# Shaping a minibinder for a Mesorhizobium DUF6894 protein

We start with a helical minibinder of 94 residues, modelled against a DUF6894 domain-containing protein from Mesorhizobium. Every structure and outcome here comes from a structural model, so take them as plausible predictions that no experiment has checked.

The target, possibly one domain of the protein: MPRFFFDLAYGGDTYQDAQGTSLHDLKLARQRAVALAYRTAAEAKSHDIVCTVRDVTGRQVLQITKNA

The starting design: SIVDGLFKALEKTVKKLKKKQTPEAKGRLALLVALLVERKPHDELVDFTVEHLGKPKDARLRRAVIIQFPIASGDGEAADEFGKNVDEKVKEAN

Modelled complex:
């Protein structure tokens, strides 16, 4: 089962996912990244939120942006 | 216990980050919070965060702990509850 890492960036800070999460496919990873970005936007109301999803090689496989 | 060891390591890491923000210590913070969230001692993590990061000057580092919860968990309701409980107890302590 592929492993994905969900990094968040907003407000000039980056929060890296150290452990990652095993998900069946990229569709589930996208759903989780969207949920994470939207939840973070609710907490960080005036900031654009960027969630970058990486695979085990460290390569970005998708990116979700939620604008304020 | 494993959980006790994780909290001891987290305390050391928080102390280092209060003195100097380094990529290595930030990465260790993220890993330790993820491991604790996986083991679900959520009330203990709230209490830890309030005790060690409860002052106004700690707000940025406290937020780093709070944000690692939803990154690790994927459970938005649990993450919202965690953040709310920390914020409420920090407000009460100050």

Binder helix 4 lies across the target's strands and helix. Its I67 rests on target L8, Y15 and T40, and its I71 on target L8, Y15 and D17, while its R60 forms a salt bridge with target D13. On one flank, binder helix 2 meets the target loop at A18 and Q19. On the other, D80 of binder helix 5 pairs with target R39.

Each variant is made from the working design, the best so far, and compared with it.

## Helices 2 and 4 against the target's loop and strands

We begin with A34→R, which scores far below the starting design. Binder A34 sits against target Q19, and with arginine there the model finds no reliable placement for the binder. A long, charged side chain may be awkward at such a close contact.

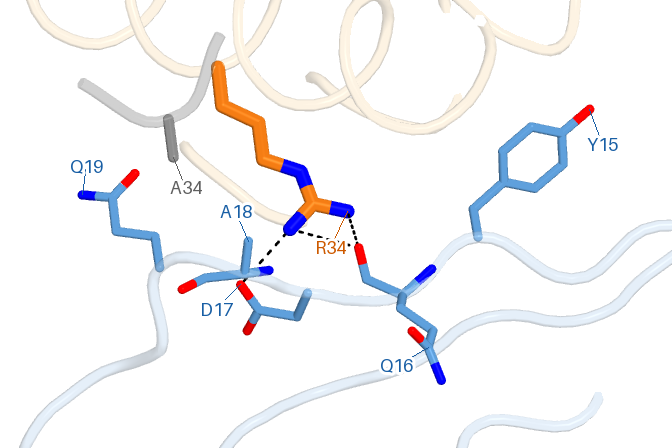
A34→R beside target residues Y15 to Q19, with the old side chain in gray, the new one in orange and the target in blue. The close-ups each come from a single predicted structure, whose polar contacts are dashed; a bond that most other predictions lack is treated as absent in the text.

Next, R63→F/I71→V is predicted to be very harmful. Binder R63 only grazes target Y10, but I71 lies against target L8, Y15 and D17. Valine could leave that packing short, and phenylalanine removes a charge. With the pose now uncertain, we cannot divide the blame.

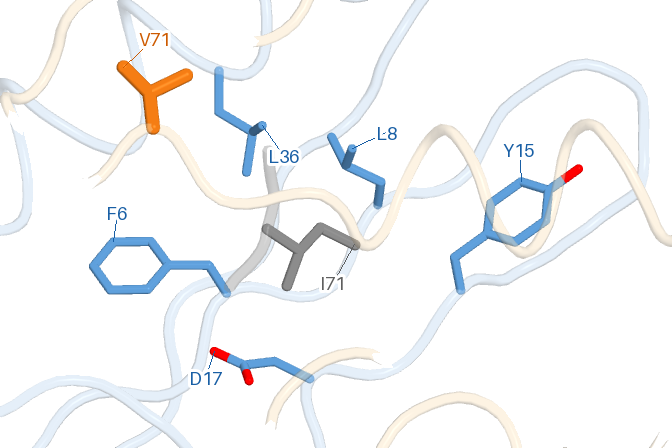
I71→V near target F6, L8, Y15, D17 and L36, with the variant laid onto the earlier design's pose.

R63→I alone also underperforms badly in silico. The light touch on target Y10 gives way to a complex the model cannot settle. Perhaps arginine's reach and positive charge matter near the target's acidic residues more than that one contact suggests.

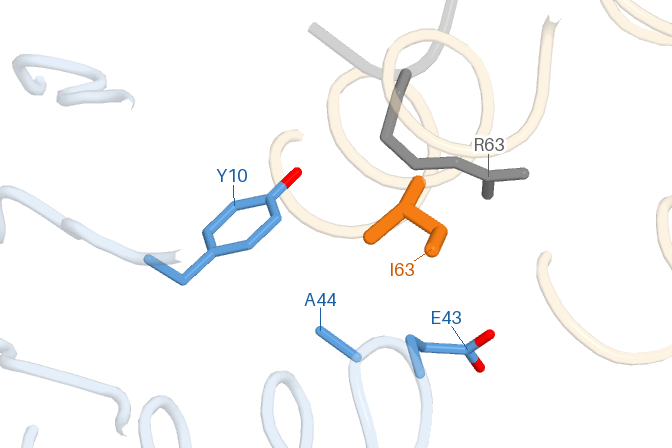
R63→I with target Y10, E43 and A44.

With R60→K/A72→N, the modelled interface deteriorates sharply and no dependable pose remains. Binder R60 normally pairs with target D13, and lysine keeps the charge but has less reach. Binder A72 hydrogen-bonds to target R32 through its backbone, where a larger side chain might interfere. Either swap could be responsible.

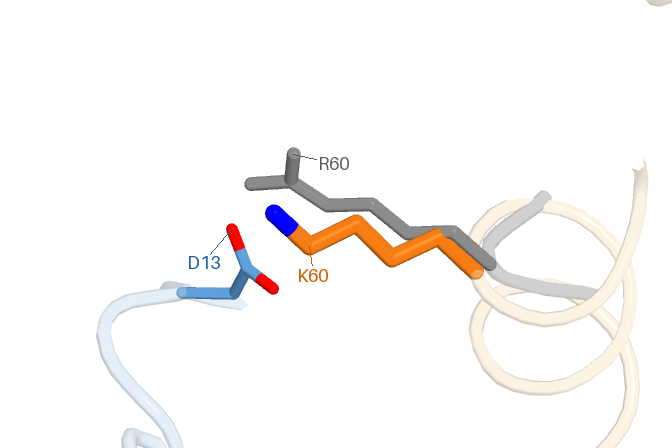
R60→K with target D13.

I67→W is predicted to diminish binding greatly. The isoleucine fits among target L8, Y15 and T40, whereas the tryptophan variant has no convincing placement. The rigid double ring is probably too bulky for this spot.

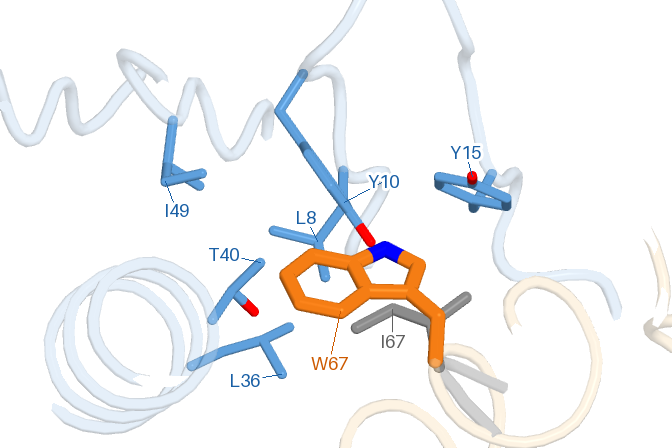
I67→W among target L8, Y10, Y15, L36, T40 and I49, with the variant laid onto the earlier design's pose.

A34→E/E38→Y/R63→H scores far below the working design too. It alters both the packing of binder A34 and the hydrogen bond of binder E38 to target Q19, and again removes R63. The model gives no trustworthy pose from which to separate these effects.

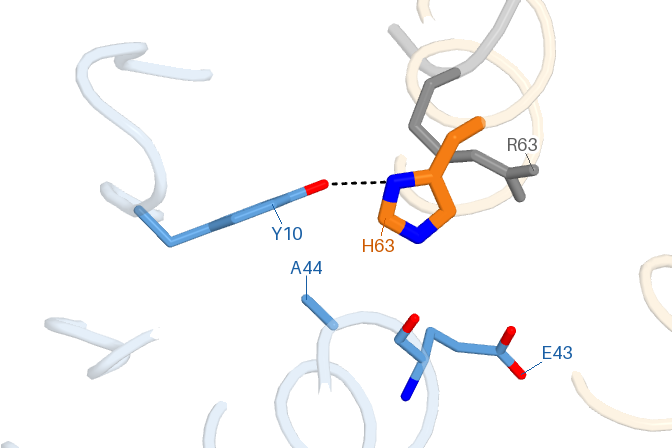
R63→H with target Y10, E43 and A44.

## Charges around the target helix

E38→R/I67→M/D80→Y is predicted to be harmful. Binder R38 keeps the hydrogen bond to target Q19 but lies near the like-charged target R3. M67 keeps target Y15 and T40, trading L8 for E43, and Y80 gives up the salt bridge to target R39. Binder D87 also ends up near target E43, acid facing acid. Any of these could contribute.

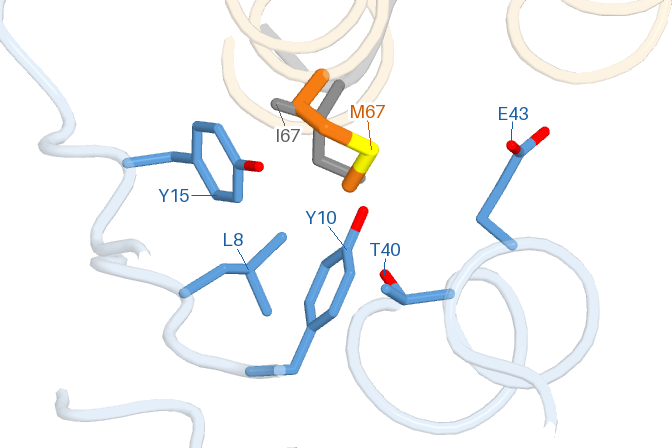
I67→M with target L8, Y10, Y15, T40 and E43.

D87→N outperforms the starting design in silico and becomes the working design. Neither side chain makes lasting contact with the target, yet binder R63 and I67 now both pack against target Y10. Asparagine keeps roughly the shape of aspartate without the charge, so it may ease repulsion from target E43 at a distance.

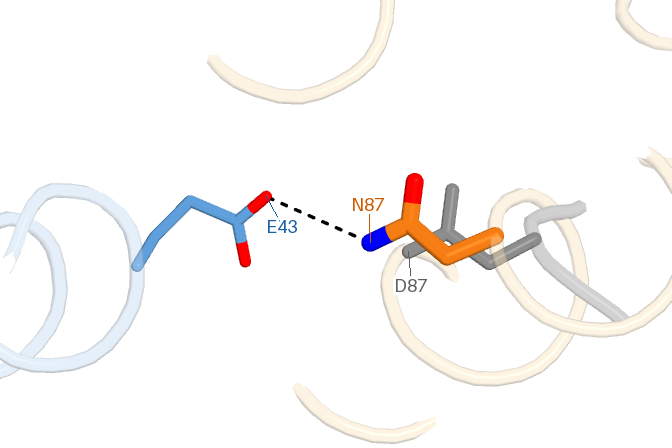
D87→N with target E43.

## Helix 4 and its surroundings

A30→F/R63→Y is predicted to be very harmful, leaving the binder's position unresolved. In the working design, binder R63 packs on target Y10 and forms a salt bridge with target D13, which tyrosine cannot do. Binder A30 just brushes target Q16 and A18, where a ring might crowd the loop.

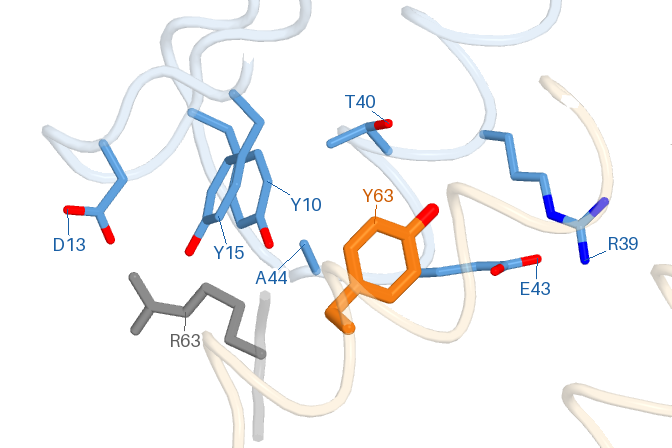
R63→Y with target Y10, D13, Y15, R39, T40, E43 and A44.

L35→N/S73→W scores below the working design. Before and after, these binder positions only skim target Q19 and R32, respectively. Binder K26 gains a hydrogen bond to the backbone of target T14, and helix 4 gains packing on target T40 and E43. But binder E38 loses its hydrogen bond to target Q19, which may outweigh those gains.

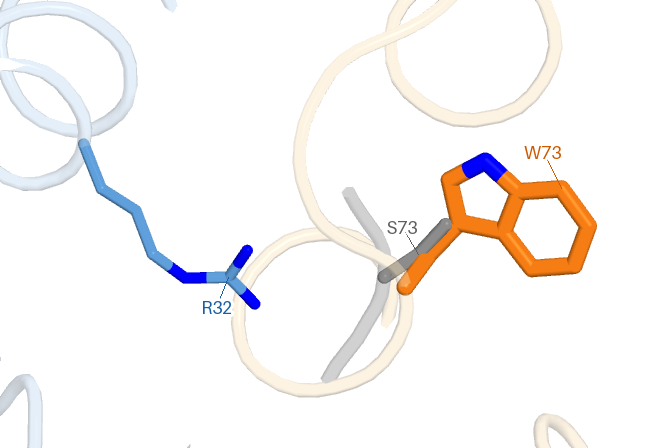
S73→W with target R32.

With Q68→H, the modelled interface deteriorates severely. Binder Q68 hydrogen-bonds to the backbone of target Q16, and the histidine variant yields no reliable pose. The shorter, stiffer side chain may be unable to replace that bond with the helix sitting as it does.

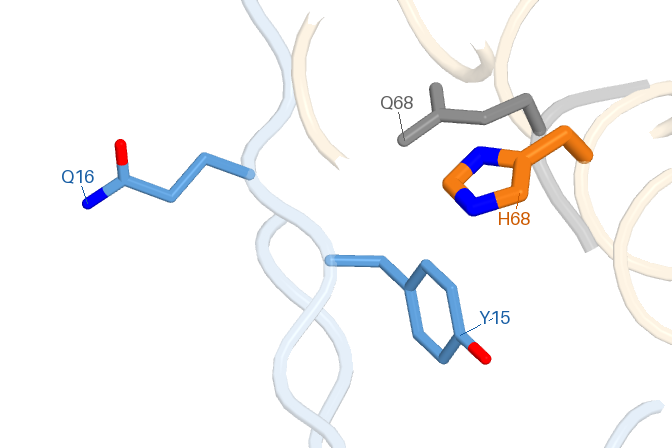
Q68→H with target Y15 and Q16.

L35→V/A64→L/E77→D underperforms in silico. Binder V35 still only grazes target Q19, L64 packs on target Y15 as alanine did, and D77 loses a faint contact with target R39. Helix 4 even gains packing on target L36 and E43, so the contacts do not readily explain the decline.

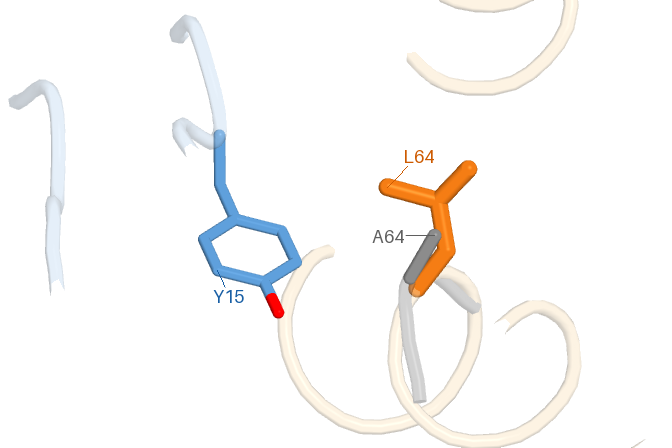
A64→L with target Y15.

Q68→H/P70→A is predicted to boost binding, and we carry both swaps forward. Binder H68 packs on target Y15 in place of the old hydrogen bond to Q16. Position 70 makes only glancing contacts either way, but binder I66 now packs on target E43, and I67 on T40 and E43.

The same histidine fares poorly alone, so P70→A makes the difference in this pairing. Proline cannot donate a backbone hydrogen bond within a helix, and alanine may let helix 4 settle in a way that suits histidine. We have no variant with P70→A by itself.

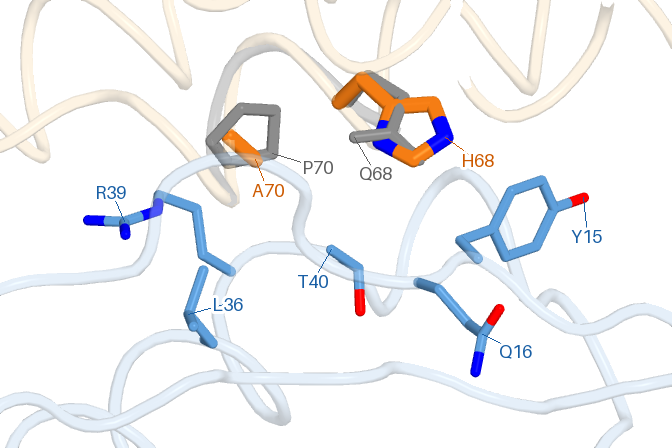
Q68→H/P70→A with target Y15, Q16, L36, R39 and T40.

## Helix 5 and more distant positions

G83→R scores far below the working design. Neither the glycine nor the arginine holds a contact with the target, and binder I67 loses its packing on target L8, T40 and E43. The binder appears to shift, giving up central contacts with nothing in return at position 83.

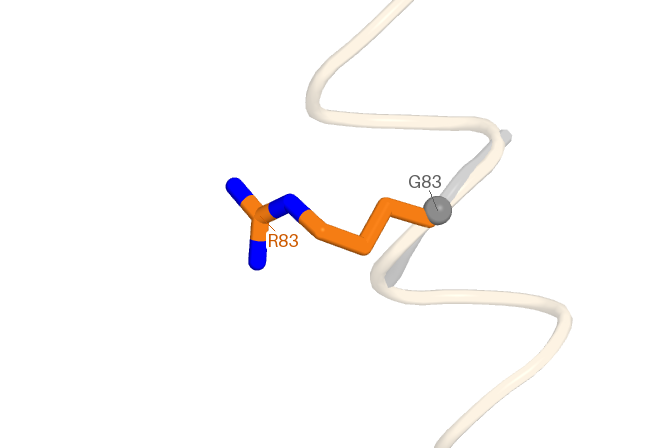
G83→R with the old binder laid onto the new pose and no target residue near enough to be drawn.

R28→A/P41→Q/G83→R is predicted to be helpful, and all three swaps enter the working design. This time binder R83 packs on target A42 and E43, bringing a positive charge beside an acid. Binder positions 28 and 41 have no lasting target contact before or after. One or both swaps may adjust the binder's shape or charge so that R83 can reach the target, though the contacts do not show how.

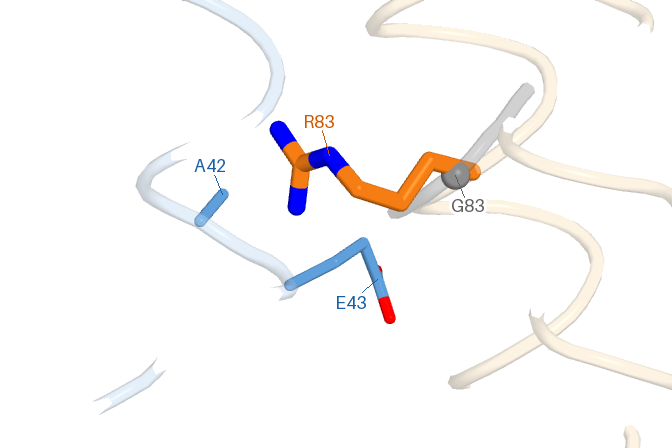
G83→R with target A42 and E43.

A34→R/E38→K/R83→L is predicted to diminish binding substantially. Binder R34 keeps contact with target Q19 and gains a salt bridge to D17 and a hydrogen bond to the backbone of G20, but it sits near the positive target R3. Binder K38 loses the hydrogen bond to target Q19, and L83 retains only target E43. Binder L31 and I66 also lose their packing on target A18 and E43, respectively. The new polar contacts apparently cannot repay these losses.

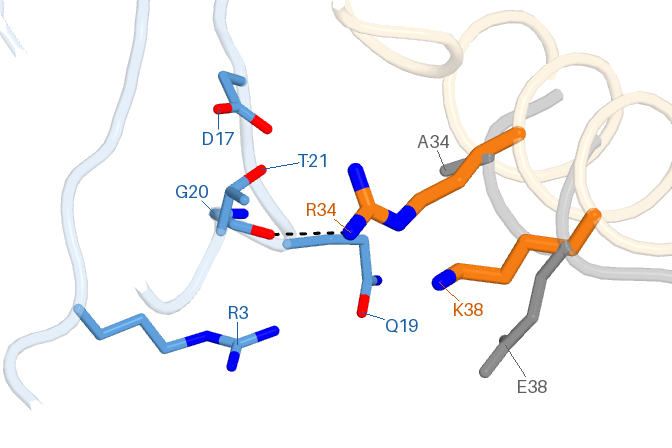
A34→R and E38→K with target R3, D17, Q19, G20 and T21.

D80→E is predicted to be harmless, scoring about level, so the working design keeps D80. The longer acid loses the packing and salt bridge with target R39. Meanwhile, the backbone of binder A70 hydrogen-bonds to that arginine, and binder R83 forms a salt bridge with target E43. These exchanges may roughly cancel.

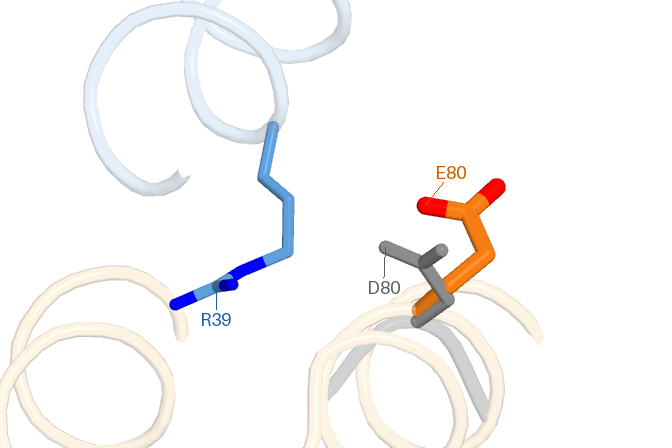
D80→E with target R39.

## The whole interface

The best design carries R28→A/P41→Q/Q68→H/P70→A/G83→R/D87→N. It scores far above the start, and the model is confident of its interface.

Its sequence: SIVDGLFKALEKTVKKLKKKQTPEAKGALALLVALLVERKQHDELVDFTVEHLGKPKDARLRRAVIIHFAIASGDGEAADEFRKNVNEKVKEAN

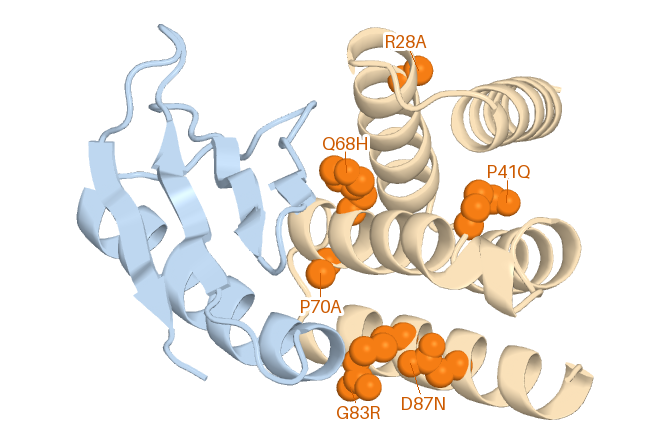
The final complex, with the target in pale blue, the binder in pale orange and side chains that differ from the start as orange spheres.

## What this target wants

The predictions favor a helix 4 that lays medium-sized hydrophobic side chains across the target's strands. In the best design, binder I67 covers target Y10, Y15 and E43, and I71 covers L8, Y15 and D17 while its backbone bonds to R32. Binder A64 and H68 also meet target Y15, and I66 meets E43. Tryptophan at 67 is disfavored, and histidine at 68 is favored only alongside alanine at 70.

Around this core, the model prefers positive charge facing the target's acids. Binder R60 and R63 pair with target D13, and R63 also hydrogen-bonds to target Y10 and Y15. Every variant replacing R63 fares much worse, although only isoleucine is tried alone. On helix 5, the predictions favor neutral asparagine at 87, and arginine at 83 when R28→A/P41→Q accompanies it. Binder D80 pairs with target R39, with glutamate an equally rated alternative.

At the target loop, the predictions favor keeping binder L31 against A18, with a small A34 and a hydrogen-bonding E38 against Q19. They argue against large, charged side chains at 34, and perhaps against positive charge near target R3. Above all, they favor judging swaps in combination, since the same side chain can help or harm depending on the rest of the binder.